The target was the beta-lactamase hydrolase-like protein phosphatase-like domain-containing protein, possibly just one domain of it.

Target sequence: MFRTLDDGLLVSPQITTADVAEAARLGVKLIINNRPEGEEPGQPSGDEIAAAAAGHGIAYVAIPVTHAGFSMPQLDATIDAIAAAQGPILAYCRSGTRSTLLWALARAKQGDAPDDLAGKAAEAGYDLSPIRVMLDSLSAR

Starting antibody Fv, with heavy (HC) and light (LC) chains each numbered sequentially: VH: EVQLQQSGAELVKPGASVKLSCTSSGFTNTLYLYQWVKQRPEEGLEWIGRILHDNGKVKYDPKFQGKATITVDTSSNTAYLQLNSLTSEDTALYYCTRIYPGDDTLYLYWGQGTLVTVSA VL: DIQMTQSPASLSASVGETVTITCRASGNIKKAVSWFQQKQGKSPQLLVYSASKLADGVPSRFSGSGSGTQYSLKINSLQPEDFGTYYCQHDYSKVATFGGGTKLEIK

Folding the sequences together gives this model.
């Protein structure tokens, strides 16, 4: 199920090729895969999702995030991907949590207020508590 | 697993300066913060300040403005606390901490502390 | 500048009892509260962050609660290893402040 995180940005748990077709119907123009390959048996590969996305004219980028934490290159890649998108974005990982946290960190680096980011995440069902101190430190506010 | 190793005890004279170090083992290329915390003998904890490792952005408790300077050296994974114009009130144990978020929790590690003794 | 008033300053309790330590902030800190335990001669350790989230590896007998200006740490079924000093801390708005501490002594 796709959840609205921000204007033009959806997040989701692991998607299937059928979900890519639904994303196409919703006008998604970029899929960001935040899930490392092979986290679980039966996980759709990034290549399968990328191929399905290409079949619908949807751009695809992989910015994998492990449980080891977040890095500045991942934030920068996320910023660049969002800036280059030609329309709505769908980001996914296993549960949507890592995608949401990475989005929040990227937006905080760009100066968005942590309270606003937390509110948007909460409306989508995600908790930013683990990264709050980092959001405060990244944001210019 | 992150371990923090702080520099050794310091015995210094009033009016001098001292620079303490805190080196992280198990470094990864992830976002993290360093903090410094003061504890005078048999007293509570006082927060000195926090620095974002990646850009050097620092915040201080106002009462440590001018007393403390926090810096980082990213090439050696080391945070520093410099204390200026030392007085007997600066005699304390100084802890460093390292903070980074995981995907569902917050990790906060403490160093072993560095004792600074200011004596004439 | 937001102050933290921690109470009680000291507390004696028996093994198996439940104890509660409180912190009050002079302004709304929006659950930006952490709790730390410091055992004699050791570095402090994080117990709770964001008012109610347990840090990794912390026993479930510890719990945090509160909102606005009032926060509590509860220790159920007190164990001998829980002896030590407990501190609350707010870190709202990038500046952090510790409470004065609560020394917990086991009878």
């Amino acid at each position: 199920m796709f959840r609205t995180l921000d204007d033009g940005l959806l997040v989701s748990p692991q998607i299937t090729t059928a979900d890519v077709a639904e994303a196409a119907r919703l006008g998604v123009k970029l899929i960001i895969n935040n899930r490392p390959e092979g986290e679980e048996p039966g996980q759709p590969s990034g290549d399968e999702i990328a191929a399905a996305a290409a079949g619908h004219g949807i751009a695809y980028v992989a910015i994998p995030v492990t449980h080891a934490g977040f890095s500045m290159p991942q934030l920068d890649a996320t910023i660049d991907a969002i800036a280059a998108a030609q329309g709505p974005i769908l980001a996914y990982c296993r549960s949507g949590t890592r995608s949401t946290l990475l989005w929040a960190l990227a937006r905080a680096k760009q100066g968005d207020a942590p309270d606003d980011l937390a509110g948007k995440a909460a409306e989508a069902g995600y908790d930013l508590s683990p990264i709050r101190v980092m959001l405060d430190s990244l944001s210019a506010r | 697993e992150v371990q923090l190793q702080q520099s050794g005890a310091e015995l210094v004279k009033p009016g001098a300066s001292v620079k303490l170090s805190c080196t992280s083992s198990g470094f990864t290329n992830t976002l993290y913060l360093y903090q410094w915390v003061k504890q005078r003998p048999e007293e509570g904890l006082e927060w000195i300040g926090r620095i974002l490792h990646d850009n050097g952005k620092v915040k201080y408790d106002p009462k440590f403005q001018g007393k403390a300077t926090i810096t980082v050296d990213t090439s050696s994974n080391t945070a520093y606390l410099q204390l200026n114009s030392l007085t007997s009130e600066d005699t304390a144990l100084y802890y460093c901490t390292r903070i980074y978020p995981g995907d569902d929790t917050l990790y906060l590690y403490w160093g072993q502390g560095t004792l600074v003794t200011v004596s004439a | 500048d937001i102050q933290m008033t921690q109470s009680p300053a000291s507390l004696s309790a028996s093994v198996g009892e439940t104890v509660t330590i409180t912190c009050r902030a002079s302004g709304n800190i929006k659950k930006a509260v952490s709790w730390f335990q410091q055992k004699q001669g050791k570095s402090p350790q994080l117990l709770v962050y964001s008012a109610s989230k347990l840090a990794d590896g912390v026993p479930s007998r510890f719990s945090g609660s509160g909102s606005g200006t009032q926060y509590s740490l509860k220790i159920n079924s007190l164990q001998p290893e829980d002896f030590g000093t407990y501190y609350c801390q707010h870190d709202y708005s990038k500046v952090a402040t510790f409470g004065g501490g609560t020394k917990l002594e086991i009878k």

All structures and binding effects here were computed, so experiments might tell a different story.

The first mutant changed HC lysine 57 to asparagine and HC tyrosine 100 to glutamine. The lysine had grazed target Ser137, Ser139 and Ala140, and the tyrosine target Ala68. Predicted affinity rose, and this became the current lead. HC Asn57 hydrogen-bonded to the target's Ser137 backbone, HC Gln100 still only brushed Ala68, and HC Leu52 gained contact with target Met134. The hydrogen bond may have helped, but either substitution could have been responsible.

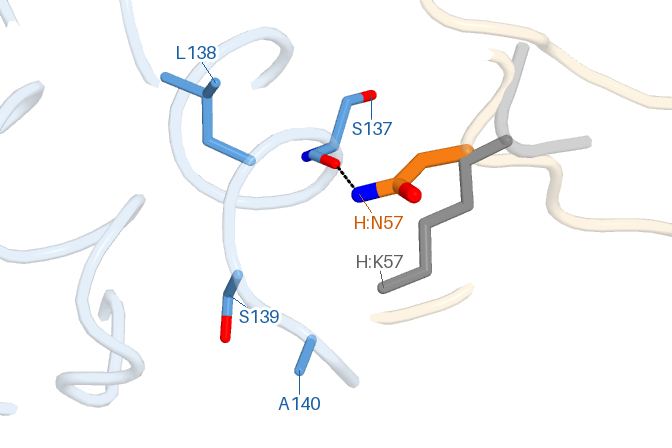
HC lysine 57 to asparagine beside target Ser137 to Ala140, with the old side chain gray, the new one orange and the target blue. These views use one predicted model apiece and draw its polar contacts as dashes; the description keeps to bonds found in a majority of the models.

Next came HC leucine 52 to glutamine, with LC serine 93 to threonine. The leucine had rested on target Met134 and Leu138, while the serine skimmed Arg132 and Asp136. Predicted affinity held steady, so the lead stayed. HC Gln52 hydrogen-bonded to target Ser137, perhaps making up for its lost packing. LC Thr93 remained marginal, and HC Asp54 left target Met72.

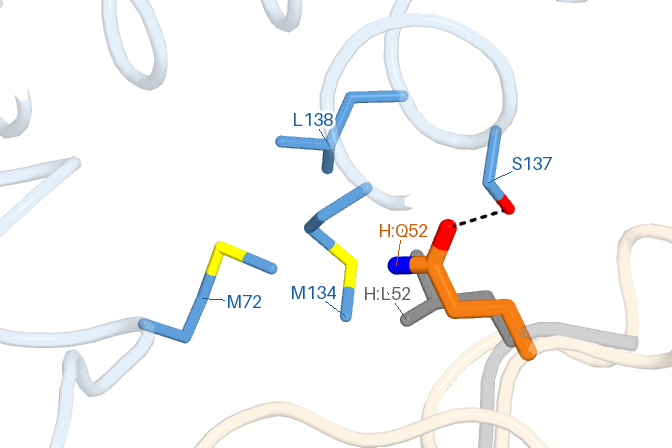
HC leucine 52 to glutamine, with target Met72, Met134, Ser137 and Leu138.

HC lysine 59 to methionine was paired with LC tyrosine 92 to tryptophan. The lysine had hydrogen-bonded to the target backbone at Asp136 and Arg141, and the tyrosine to target Asp115. There was no real change in predicted affinity, and neither was kept. HC Met59 lay against target Ser137 and LC Trp92 against Arg132, apparently an even trade of hydrogen bonds for packing.

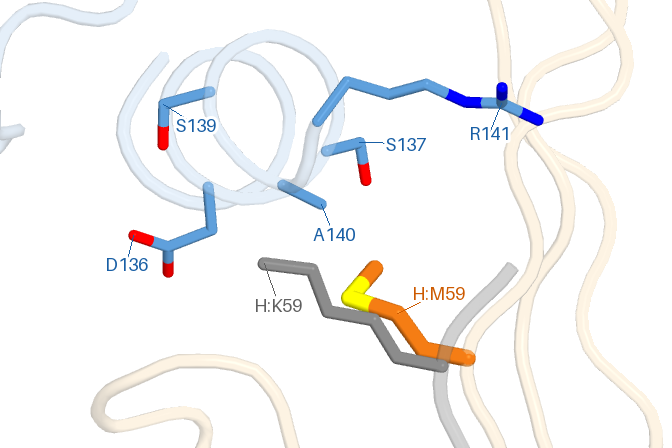
HC lysine 59 to methionine, with target Asp136, Ser137 and Ser139 to Arg141.

In CDR-H1, HC leucine 31 went to tyrosine and HC tyrosine 32 to aspartate. The leucine had made a backbone-to-backbone hydrogen bond with target Phe70 and nestled among Ser71, Met72, Leu75 and Met134; the tyrosine only grazed Met134. Predicted affinity fell sharply, and the mutant was dropped. The model could not place it reliably. A bulky ring may not have fitted that largely hydrophobic patch, or the aspartate may have unsettled the loop.

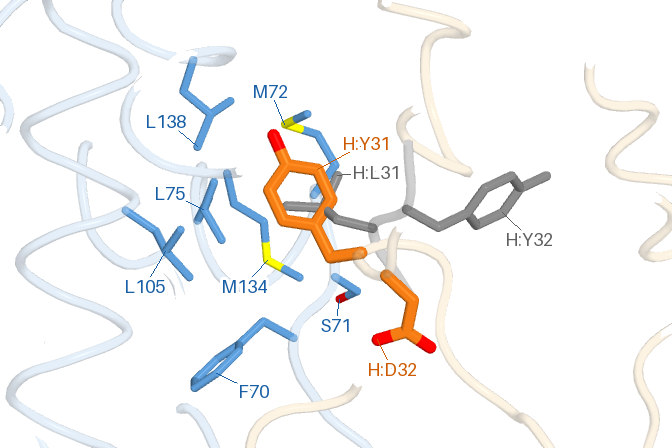
HC leucine 31 to tyrosine and tyrosine 32 to aspartate, with target residues including Phe70, Met72, Leu75 and Met134.

Another mutant took HC leucine 33 to phenylalanine and LC aspartate 91 to asparagine. The leucine had covered target Val133 and Met134, and the aspartate lay at the fringe of Val133 and Asp136. With this pair predicted affinity fell, leaving the lead in place. HC Phe33 kept the leucine's partners and added target Ser137, and LC Asn91 met Val133, but LC Tyr92 lost its hydrogen bond to Asp115. The larger ring may have nudged the antibody out of position.

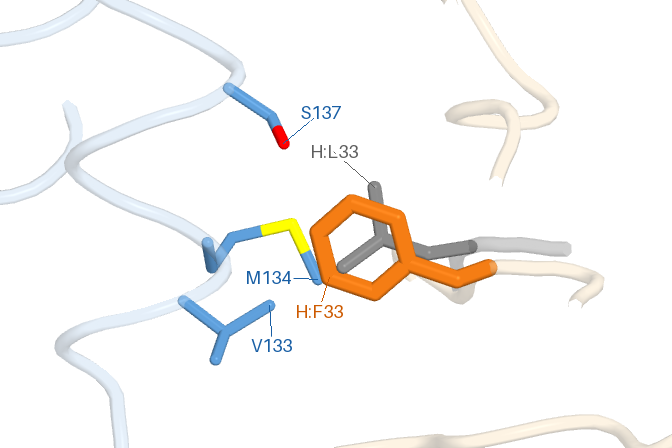
HC leucine 33 to phenylalanine, with target Val133, Met134 and Ser137.

Then came HC aspartate 54 to glutamine and LC alanine 32 to valine. The aspartate had leaned on target Met72, while the alanine had no lasting contact. Predicted affinity rose, making this the current lead. HC Gln54 stayed on Met72, and LC Val32 reached target Arg132. HC Leu31, LC Lys53 and LC Asp91 also gained packing, on target Phe70, Pro130 and Val133 respectively. A neutral side chain probably suited the methionine better, and valine may have filled a gap, though their shares could not be separated.

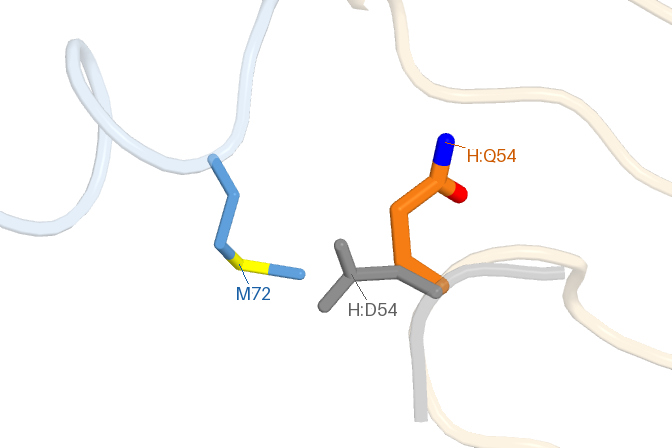
HC aspartate 54 to glutamine, with target Met72.

HC leucine 52 to isoleucine was combined with LC aspartate 91 to glycine. The leucine now spanned target Met134, Ser137 and Leu138, and the aspartate sat on Val133. A steep fall in predicted affinity followed, and both were discarded. HC Ile52 lost Met134, and LC Gly91 made no stable contact. HC Arg50, HC Gln54 and LC Lys53 came away from target Val133, Met72 and Pro130. Branching near the backbone, a cavity left by glycine, or both may have loosened the fit.

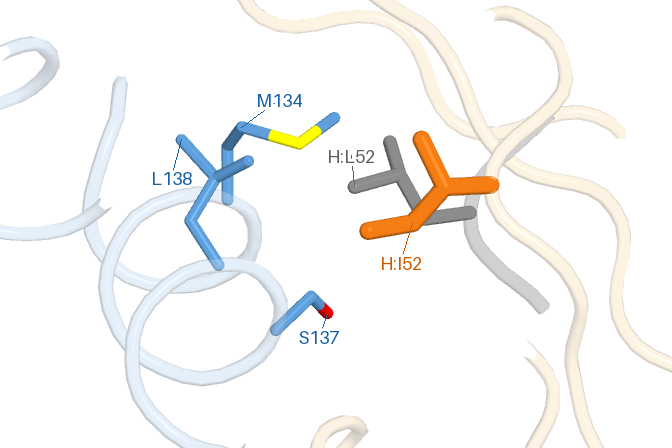
HC leucine 52 to isoleucine, with target Met134, Ser137 and Leu138.

The next substitutions were HC tyrosine 32 to leucine and LC serine 93 to histidine, at residues that had just brushed target Met134 and Asp136, respectively. Predicted affinity was essentially unchanged, as was the lead. HC Leu32 stayed peripheral, LC His93 made a backbone hydrogen bond with target Asp136, and HC Leu31 exchanged Ser71 for Leu105. Neither position seemed to carry much of the interface.

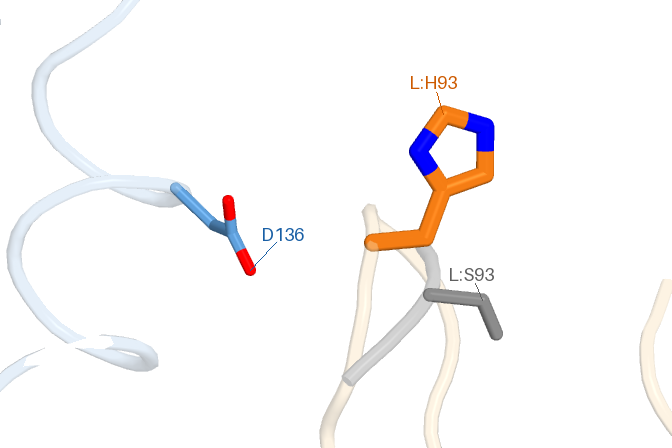
LC serine 93 to histidine, with target Asp136.

HC asparagine 57 to arginine came with LC aspartate 91 to histidine, replacing residues that bonded to the target's Ser137 backbone and rested on its Val133. The pair left predicted affinity level and was not adopted. HC Arg57 hydrogen-bonded to the target backbone at Leu138 and Ser139 and lay on Ala140, while HC Leu31 lost Ser71. LC His91 retained Val133, suggesting that filling this space mattered more than charge.

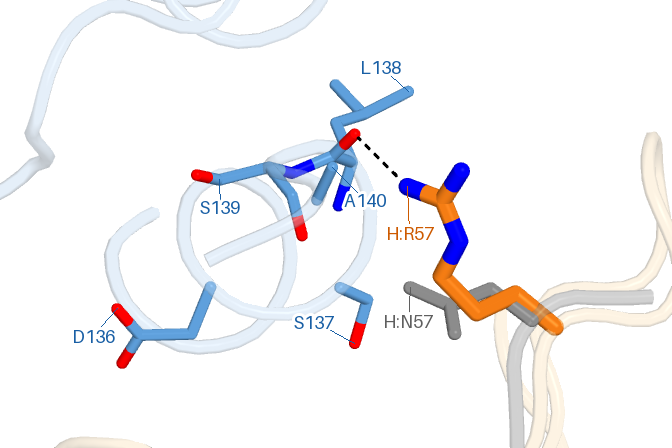
HC asparagine 57 to arginine, with target Asp136 to Ala140.

HC leucine 33 then went to serine and HC leucine 52 to lysine. Between them, the leucines had covered target Val133, Met134, Ser137 and Leu138. Predicted affinity fell a long way, and the lead stood. No dependable binding arrangement emerged. Shrinking one side chain and charging the other probably deprived this hydrophobic surface of its cover.

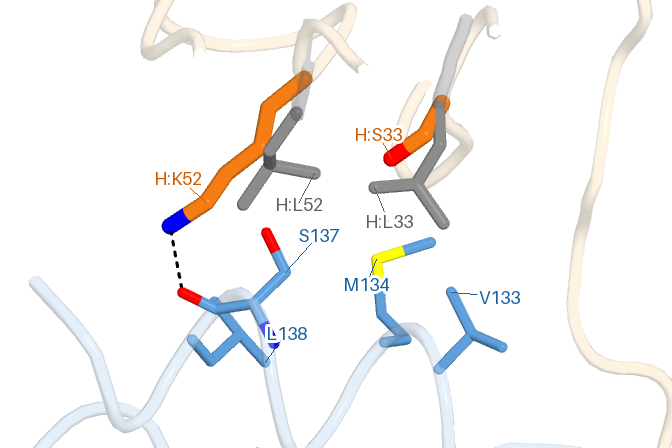
HC leucine 33 to serine and leucine 52 to lysine, with target Val133, Met134, Ser137 and Leu138.

The following mutant carried HC glycine 102 to serine and LC lysine 94 to proline. The glycine had hovered near target His67, Gly69, Phe70, Leu101 and Ile131, and the lysine near Arg141. Up went predicted affinity, and this took over as the current lead. HC Ser102 hydrogen-bonded to the target's His67 backbone, and HC Asp104 settled against His67. LC Pro94 had no consistent contact. Serine may have anchored CDR-H3, while proline may have stiffened CDR-L3 or removed a repulsion with target Arg141.

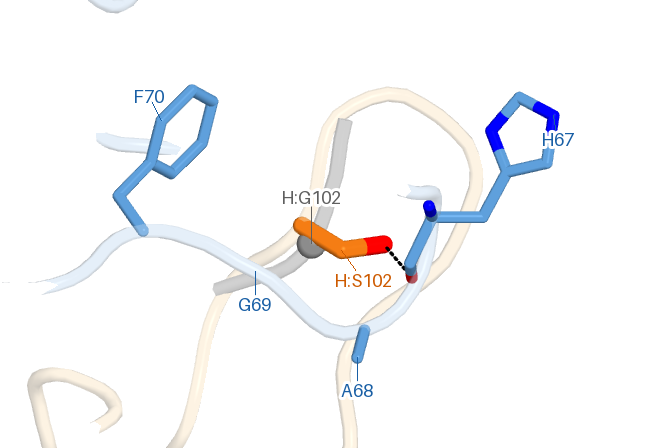
HC glycine 102 to serine, with target His67 to Phe70.

HC leucine 33 to valine was tested with HC asparagine 57 to arginine. The leucine had contacted target Val133 and Met134, and the asparagine the Ser137 backbone. Predicted affinity neither rose nor fell appreciably, so the lead was retained. HC Val33 kept only Met134, but HC Arg57 hydrogen-bonded to the target backbone at Ser137 and Leu138, and HC Arg50 to Ser137. A smaller aliphatic residue seemed tolerable, perhaps with help from those bonds.

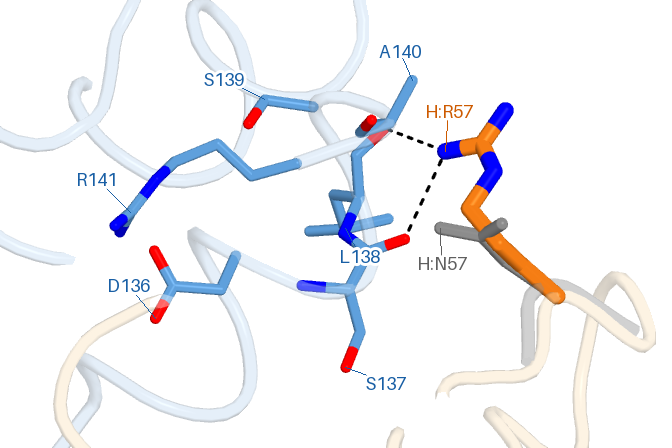
HC asparagine 57 to arginine, with target Asp136 to Arg141.

Next were HC aspartate 103 to leucine and LC serine 50 to glycine. The aspartate had hydrogen-bonded to target His67 and formed a salt bridge with Arg98; the serine had hydrogen-bonded to Ser129. Predicted affinity fell, and the pair was set aside. HC Leu103 merely packed against His67 and Arg98, LC Gly50 scarcely reached Ser129, and HC Asp104 and Tyr107 let go of the target's His67 loop. New contacts elsewhere, including a salt bridge from LC Lys53 to target Asp127, apparently did not compensate.

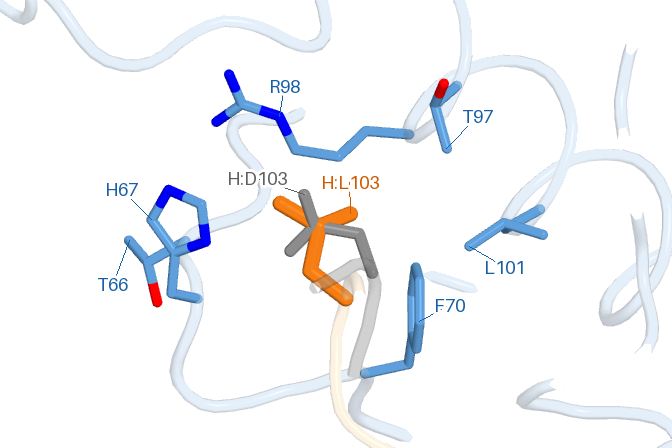
HC aspartate 103 to leucine, with target residues including His67 and Arg98.

HC asparagine 29 to aspartate accompanied HC asparagine 57 to lysine. The former had skimmed target Phe70, Ser71 and Met72, and the latter had bonded to the Ser137 backbone. Predicted affinity stayed about where it was, and neither was carried forward. HC Asp29 remained at the margin, HC Lys57 lost the hydrogen bond, and HC Thr30 gained target Phe70. Since restoring lysine seemed harmless, the first mutant's gain may have owed more to HC Gln100.

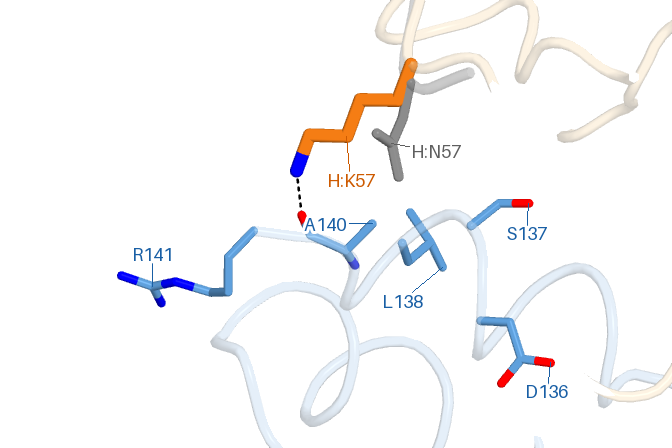
HC asparagine 57 to lysine, with target Asp136 to Leu138, Ala140 and Arg141.

HC aspartate 103 to phenylalanine was joined by LC serine 50 to asparagine, again replacing the polar partners of target His67, Arg98 and Ser129. The result was no clear shift in predicted affinity, and the lead remained. HC Phe103 lay against target Thr66, His67 and Arg98, and LC Asn50 against Pro130. HC Thr30 gained target Ala68 and Phe70, while HC Pro101 lost Ile131 and LC Lys53 lost Pro130. Broad aromatic packing may have stood in for the salt bridge.

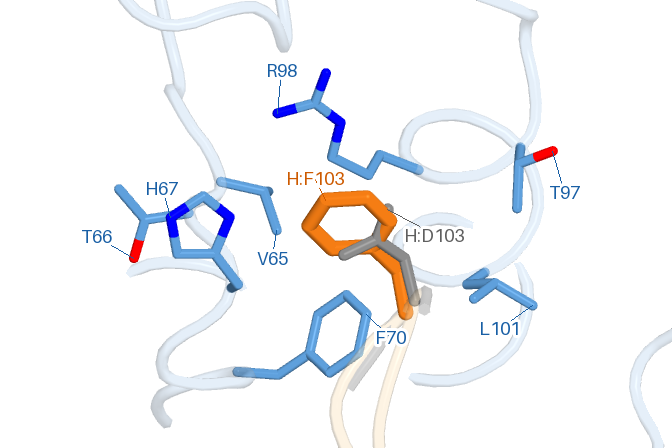
HC aspartate 103 to phenylalanine, with target residues including Thr66, His67 and Arg98.

The best design overall therefore carried HC Gln54, Asn57, Gln100 and Ser102 with LC Val32 and Pro94. Its predicted affinity was far above that of the starting antibody, and its interface was modelled with confidence.

Final sequence: VH: EVQLQQSGAELVKPGASVKLSCTSSGFTNTLYLYQWVKQRPEEGLEWIGRILHQNGNVKYDPKFQGKATITVDTSSNTAYLQLNSLTSEDTALYYCTRIQPSDDTLYLYWGQGTLVTVSA VL: DIQMTQSPASLSASVGETVTITCRASGNIKKVVSWFQQKQGKSPQLLVYSASKLADGVPSRFSGSGSGTQYSLKINSLQPEDFGTYYCQHDYSPVATFGGGTKLEIK

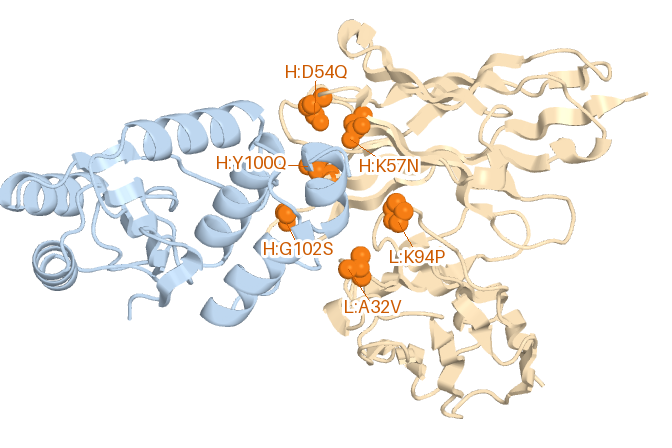
The final complex, with the target pale blue, the antibody pale orange and side chains that differ from the start as orange spheres.

The predictions favored aliphatic cover for the target's Met72, Leu75, Val133, Met134 and Leu138, supplied by leucines at HC 31, 33 and 52, with HC Pro101 on Ile131 and Met134. Valine at HC 33 and glutamine at HC 52 were tolerated. At the target's His67 loop they favored hydrogen bonding from CDR-H3, with HC Ser102 and Tyr107 on the His67 backbone and HC Gln100, in the final model, on that of Ala68. Target Arg98 accepted aspartate or phenylalanine at HC 103. Neutral HC Gln54 beside target Met72 and LC Val32 beside Arg132 came with a gain, while HC 57 and LC 93 seemed permissive.

Substitutions always came in pairs, so the warnings were tentative. The predictions argued against aromatic bulk at HC 31 or 33, aspartate at HC 32, serine at HC 33, isoleucine or lysine at HC 52, glycine at LC 91, and leucine at HC 103 together with glycine at LC 50.